# Design review: a nanobody against ThiS

The target was the sulfur carrier protein ThiS from Bacillales.

Target sequence: MTLTINGVEKEIADTILTVEDLIHFFDWGHRVVIVEVNQTILTKDQHGSTTLRNGDQVEIVSFVGGG

Starting nanobody, numbered sequentially along the chain: QVQLVESGGGPVEAGGSLRLSCAASGRSVDDYHVAWFRQAPGKEREFLSVLIRGYDTYSIADSVKGRFTMSRDPAKITVYLQMNGLKPEDTAVYYCAAGTATRISLLFSPEGYDDWGQGTQVTVSS

Co-folded model of the target and the binder:
């Protein structure tokens, strides 16, 4: 499937099903990240239950400086 | 809609510390992004930090990173801003704000927040 991630189109393997899968695919699983899918911020609880579809717009950023 | 009340401001010497509190009434802070801003005389409101709804950590502005920290109490009705190493340039009115913005870009600007406290004055003498 094709996703737009941080403004860049990327081809993503169909084995990537959820936002959580995407986070781990990019090796971000050890960081706390904020995710916006199709202009809506997800809570951390929603990362595992939000499925990705072809054409989804994803913004992923790490937390800046906070603990 | 949530009512917010800041407290803990006041005069402080340079190098000192203050802990600001923001008490929410009517609703849990867990339902909102809760942020700290400040406004120095003649300036626009400056983003300082935010606890984003659904996350356990906060984001903080580079200008205060390492000196200011944000937290909330276990009952999740009060948020705090701990300010260390205060400088005269930190003199401002400090505001607590709550919002439900859905875009990451709005988390760091006043437009992303619907409910504001009255502010608490911090004055840092040299």
């Amino acid at each position: 499937m094709t996703l737009t991630i941080n403004g860049v189109e990327k081809e993503i393997a169909d084995t990537i099903l959820t936002v959580e899968d995407l986070i781990h695919f990019f090796d971000w699983g050890h960081r706390v990240v904020i995710v916006e899918v199709n202009q809506t911020i997800l809570t951390k609880d929603q990362h595992g239950s939000t499925t990705l579809r072809n054409g989804d717009q994803v913004e992923i950023v790490s937390f800046v400086g906070g603990g | 809609q949530v009512q917010l009340v800041e407290s803990g401001g006041g005069p402080v010497e340079a190098g000192g510390s203050l802990r600001l509190s923001c008490a929410a009434s009517g609703r849990s802070v867990d339902d909102y992004h809760v942020a700290w801003f400040r406004q120095a005389p003649g300036k626009e409101r400056e983003f300082l930090s935010v606890l984003i709804r659904g996350y356990d950590t906060y984001s903080i502005a580079d200008s205060v990173k390492g000196r200011f920290t944000m937290s909330r109490d276990p009952a999740k009705i009060t948020v705090y801003l701990q300010m260390n190493g205060l400088k005269p340039e930190d003199t401002a009115v400090y505001y607590c704000a709550a919002g439900t913005a859905t875009r990451i870009s709005l988390l760091f600007s006043p437009e992303g927040y619907d409910d504001w406290g009255q502010g608490t004055q911090v004055t840092v003498s040299s």

All structures and changes in binding described here were predicted, not measured.

## T57→N and F108→Y

In the binder mutant T57→N, F108→Y, predicted target binding was enhanced. In CDR2, N57 kept threonine's packing against target V32 and F63 and added a hydrogen bond to the backbone of target G67. Position 108 in CDR3 made no lasting contact either way, though neither substitution was tested alone. This candidate became the running best.

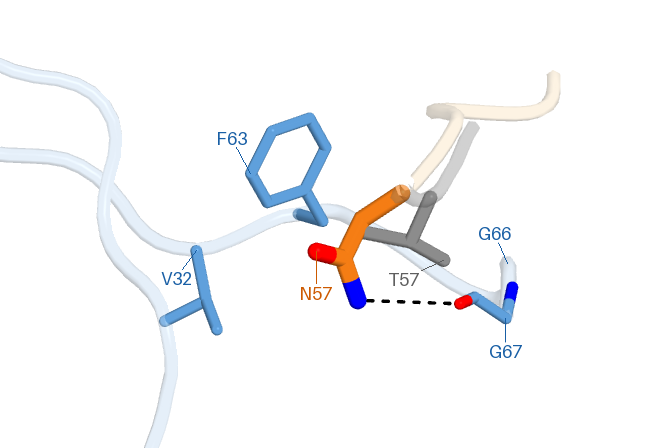
T57→N beside target V32, F63 and G67, with the old side chain gray, the new one orange and target residues blue. The close-ups each come from a single predicted structure, whose polar contacts are dashed; only those that persist from model to model count as bonds in the text.

## Y55→D and R103→G

The Y55→D, R103→G candidate's predicted engagement with the target faded sharply. Binder Y55 had nestled among target V32, I34, L42, T43, K44, H47 and F63, hydrogen-bonding to H47 and the V35 and L42 backbones. Binder R103 had formed a salt bridge with target E36. No reliable pose emerged, plausibly because both the ring and the charge pairing were gone.

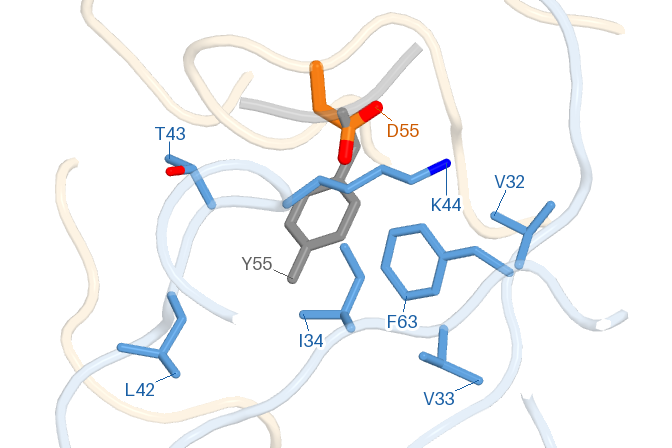
Y55→D among target I34, L42, K44 and F63.

## Y55→N and I104→L

With Y55→N and I104→L made, recognition was predicted to deteriorate severely. The binder could not be placed with confidence. Its I104 had rested against target I34, E36, I41 and V61. Leucine kept the hydrophobicity but changed the branching, while asparagine was probably too small to fill tyrosine's site.

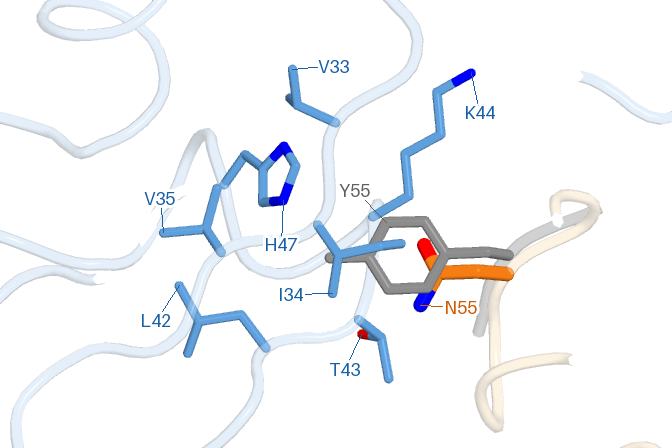
Y55→N near target I34, V35, L42 and H47.

## S59→H and R103→S

For S59→H with R103→S, computed affinity fell far below the running best, and the pose was uncertain. Binder S59 had only grazed target F63 and V64. Histidine may have crowded that spot, and serine at 103 could not replace the salt bridge to target E36.

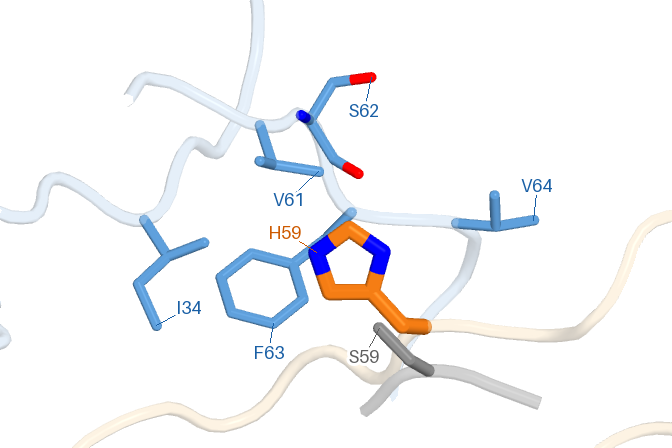
S59→H beside target S62, F63 and V64.

## Y58→L and I104→V

Introducing Y58→L and I104→V left predicted binding about steady. Binder V104 retained isoleucine's contacts, whereas L58 lost tyrosine's packing against target G66 and G67. Binder I60 also left target G65, but K65 hydrogen-bonded to that glycine's backbone and Y108 reached target V64, perhaps compensating. Neither substitution was kept.

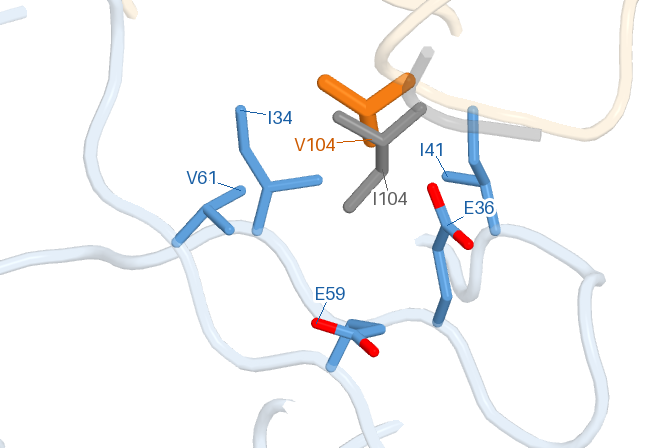
I104→V among target I34, E36, I41 and V61.

## D56→N, S59→D and I104→V

The modelled grip of the D56→N, S59→D, I104→V candidate loosened greatly. Binder D59 gained packing against target F63 and a hydrogen bond to the V64 backbone, but N56 lost a faint contact with target G67, and V104 now packed only against target I41. Since valine had been tolerated before, the relocated negative charge in CDR2 may have contributed.

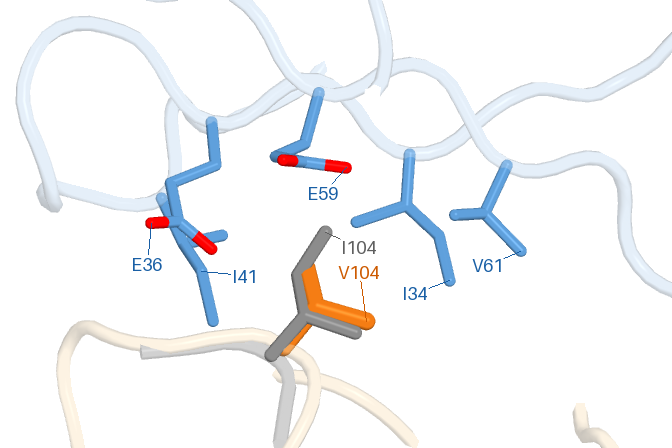
I104→V facing target I34, I41 and V61.

## G54→Q, Y58→H and S59→Y

In the mutant G54→Q, Y58→H, S59→Y, predicted binding was greatly diminished. Binder Y59 reached target F63 and G67, but H58 lost the packing against the target's terminal glycines and Q54 lost the backbone hydrogen bond to target K44. Binder Y55 also shed its bonds to target V35 and H47. Glycine's flexibility may have helped seat that neighbouring ring.

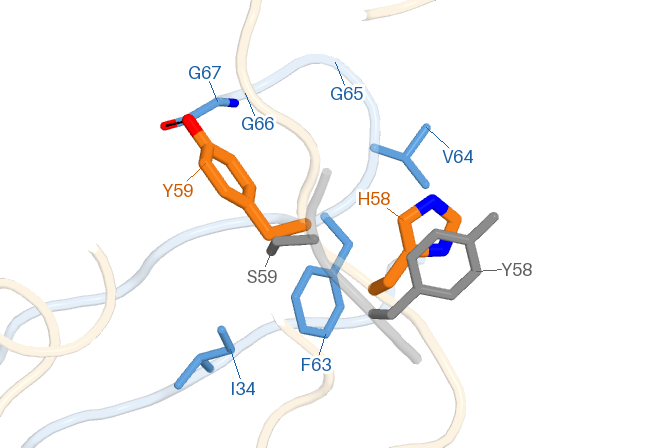
S59→Y and Y58→H along target F63 to G67.

## I52→M, R103→L and I104→K

Engagement of the I52→M, R103→L, I104→K candidate was predicted to fade drastically, with no dependable pose. Binder I52 had lain against target I34 and F63. Leucine at 103 removed the charge paired with target E36, and lysine at 104 brought a charge to a largely hydrophobic patch, both plausible costs.

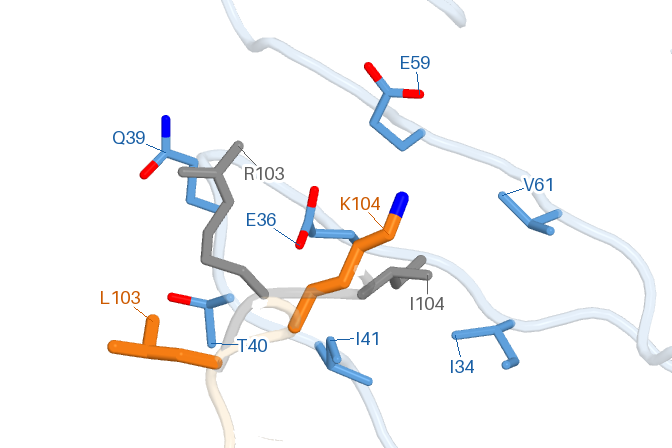
I104→K and R103→L near target E36, Q39 and I41.

## Y55→N and I104→Q

Once Y55→N and I104→Q were made, predicted recognition deteriorated steeply. No convincing complex formed in the model. Polar amides were presumably poor replacements for the binder side chains that had both covered target I34 and its neighbours.

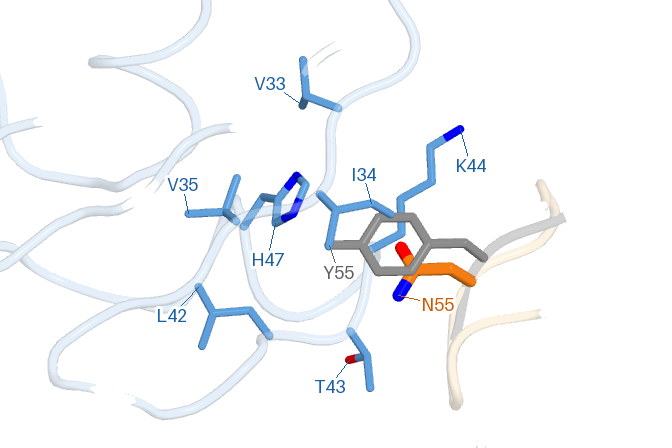
Y55→N beside target I34, T43, K44 and H47.

## R53→Y, Y55→I and A101→W

R53→Y, Y55→I and A101→W left expected affinity far below the running best. Binder R53 and A101 had merely brushed target T43 and I41, respectively, and without a trustworthy pose the fit of their bulky replacements was unknown. Isoleucine at 55 was hydrophobic but lacked tyrosine's ring and hydroxyl.

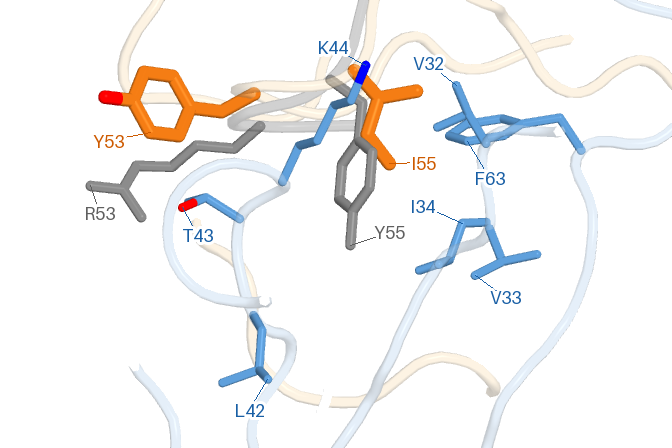
Y55→I and R53→Y laid onto the earlier design's pose, near target I34, T43 and F63.

## I52→V and N57→T

Introducing I52→V and N57→T gave roughly steady predicted binding. Binder V52 still touched target I34 and F63. The restored T57 lost packing against target G67 but this time hydrogen-bonded to its backbone, so that bond did not require asparagine. The running best stayed unchanged.

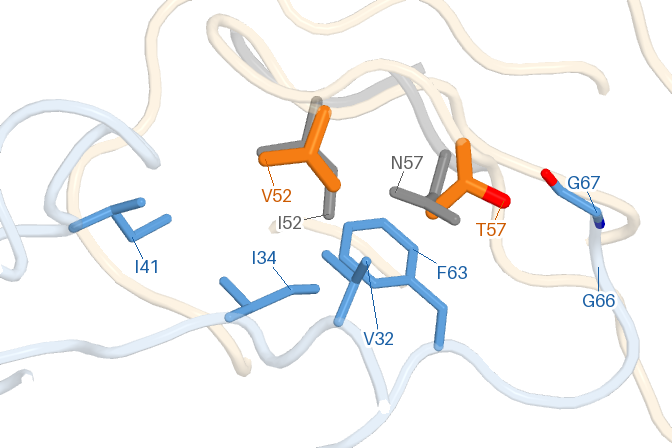
N57→T and I52→V near target V32, I34, F63 and G67.

## I52→P and Y58→W

The computed grip of the I52→P, Y58→W candidate tightened. Binder P52 kept target F63 but released I34. W58 preserved the packing against target G66 and G67 and added a main-chain hydrogen bond with G67, while binder I104 gained target E59. The broad indole may have suited the exposed glycine backbone, though proline's share could not be separated. Both substitutions were carried forward.

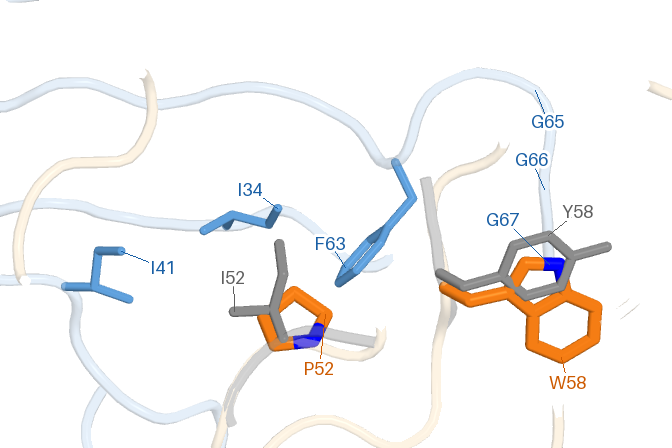
Y58→W and I52→P near target I34, F63, G66 and G67.

## D31→E, S105→W and S109→R

In the mutant D31→E, S105→W, S109→R, predicted binding was enhanced. None of these CDR1 and CDR3 positions touched the target consistently before or after, so contacts did not explain the gain. This candidate became the running best.

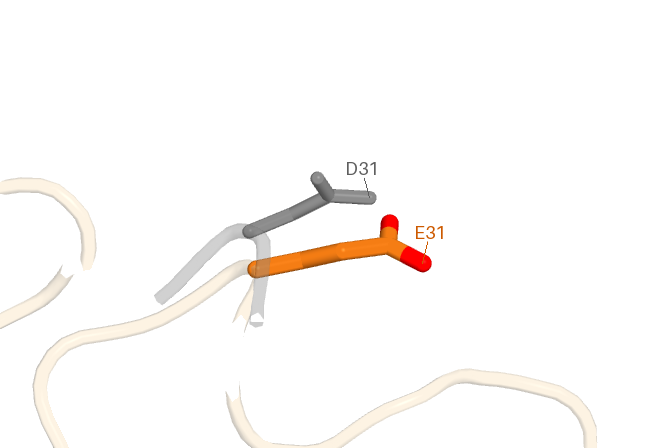
D31→E, with no target residue close enough to draw.

## N57→V and W58→P

The N57→V, W58→P candidate's modelled engagement faded. Binder V57 still met target V32 and F63, but both positions lost their hydrogen bonds to target G67. Bonds from binder S59 and I60 to target V64, and from G54 to target K44, also disappeared. Proline lacks a backbone NH, which may have disrupted pairing with the target's tail.

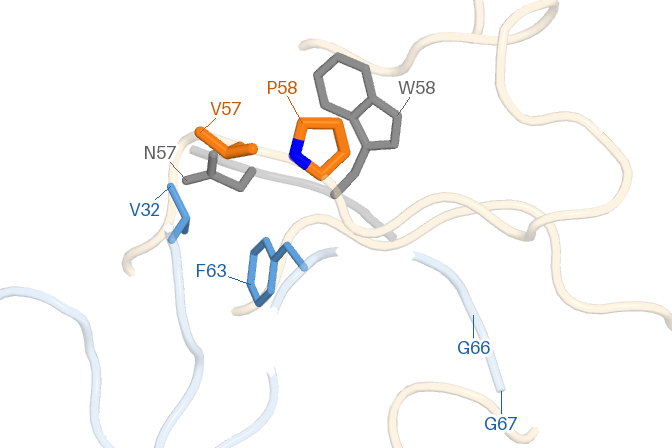
N57→V and W58→P beside target V32, F63, G66 and G67.

## S59→H and I104→L

With S59→H and I104→L made, recognition was expected to deteriorate sharply. Binder H59 traded serine's hydrogen bond to target V64 for packing against F63, and L104 lost target V61. The backbone bonds from binder G54 and W58 to the target vanished too, suggesting that CDR2 had shifted.

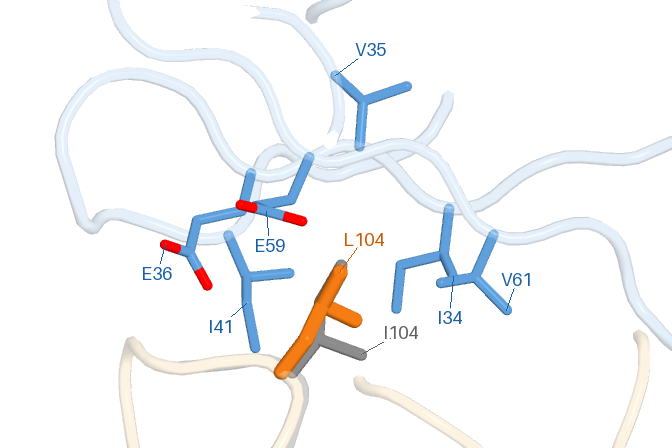
I104→L among target I34, E36, I41 and V61.

## P52→N and Y55→N

For P52→N with Y55→N, predicted affinity dropped far below the running best. The complex had no credible pose. Both original binder residues had leaned on target F63, and small polar amides probably matched that aromatic surface poorly.

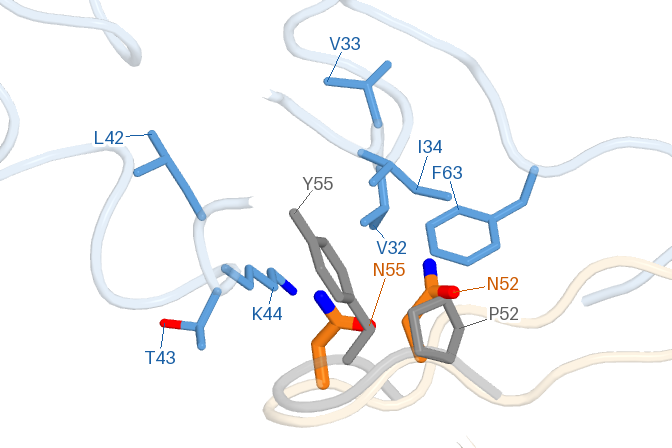
Y55→N and P52→N laid onto the earlier design's pose, near target I34, K44 and F63.

## R53→N, W58→L and T102→K

Introducing R53→N, W58→L and T102→K gave much looser computed binding. Binder position 53 remained peripheral, while L58 and N57 both let go of target G67. K102 kept the main-chain bond with target I41 but lost threonine's bond to the Q39 backbone. Either loop could have accounted for the decline.

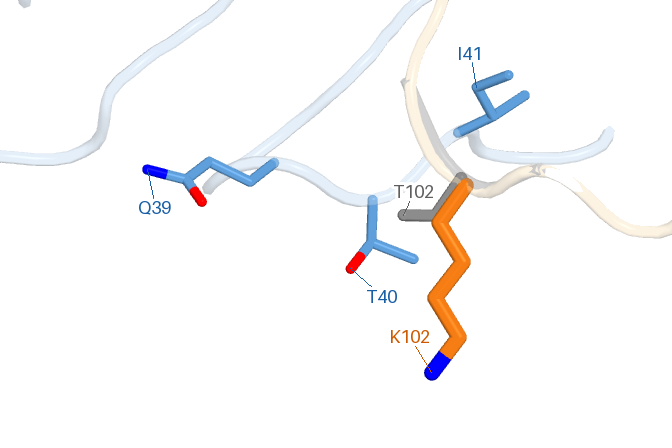
T102→K beside target Q39, T40 and I41.

## Y55→H and I104→V

The predicted grip of the Y55→H, I104→V candidate loosened greatly. Binder H55 held the hydrogen bond to target L42 but lost those to V35 and H47, along with some packing, and V104 no longer reached target I34 or E59. The smaller ring apparently could not span tyrosine's site, although valine may have added to the loss.

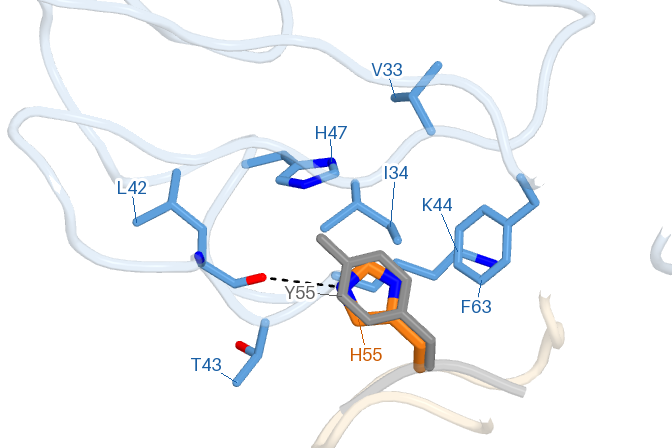
Y55→H among target I34, L42, H47 and F63.

## W58→H and I104→F

In the mutant W58→H, I104→F, modelled binding was severely diminished. Binder H58 only skimmed the target's tail and lost the bond to G67. F104 kept most of isoleucine's contacts but lost target I34, and binder G54 and S59 lost their hydrogen bonds to the target. A smaller ring at 58 and extra bulk at 104 may have unsettled the fit.

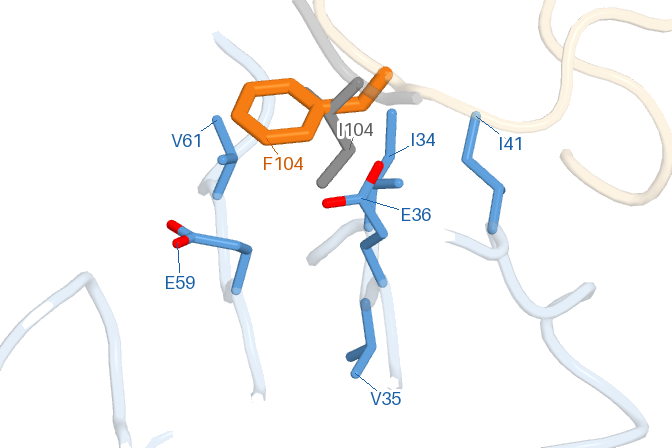
I104→F among target I34, E36, I41 and V61.

## The overall best: D31→E, I52→P, T57→N, Y58→W, S105→W, F108→Y and S109→R

Final sequence: QVQLVESGGGPVEAGGSLRLSCAASGRSVDEYHVAWFRQAPGKEREFLSVLPRGYDNWSIADSVKGRFTMSRDPAKITVYLQMNGLKPEDTAVYYCAAGTATRIWLLYRPEGYDDWGQGTQVTVSS

This design was predicted to bind far better than the starting nanobody, and its interface was modelled with confidence.

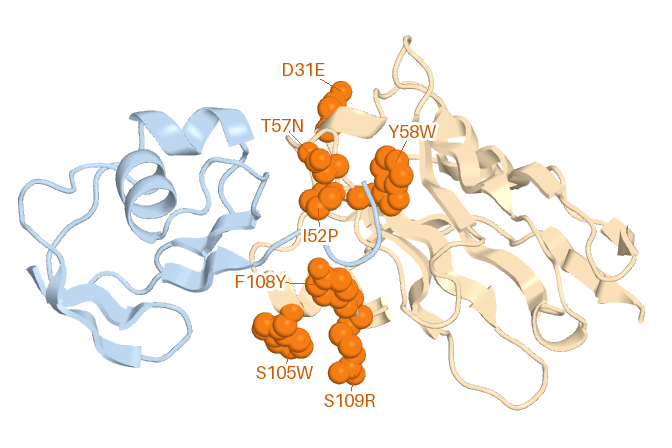
The whole final complex, with the target pale blue, the binder pale orange and side chains that differ from the start as orange spheres.

## What ThiS wants from a binder

The predictions favored tyrosine at binder position 55, combining broad packing around target I34, K44 and F63 with hydrogen bonds to V35, L42 and H47. In CDR3 they favored isoleucine at 104 against target I34, I41 and V61, arginine at 103 opposite target E36, and threonine at 102 along the target backbone at Q39 and I41. Valine at 104 was tolerated in only one combination.

They also favored a binder that followed the target's tail from F63 to G67, with P52 against F63, asparagine or threonine at 57, tryptophan at 58, a small serine at 59 and the backbone of I60 paired with target V64. Binder G54 supplied a further backbone bond, to target K44.

The predictions disfavored candidates that replaced binder Y55, R103 or S59, put proline or histidine at 58, or placed leucine, phenylalanine or a polar residue at 104. Every candidate combined substitutions, so these preferences remain inferences about individual positions.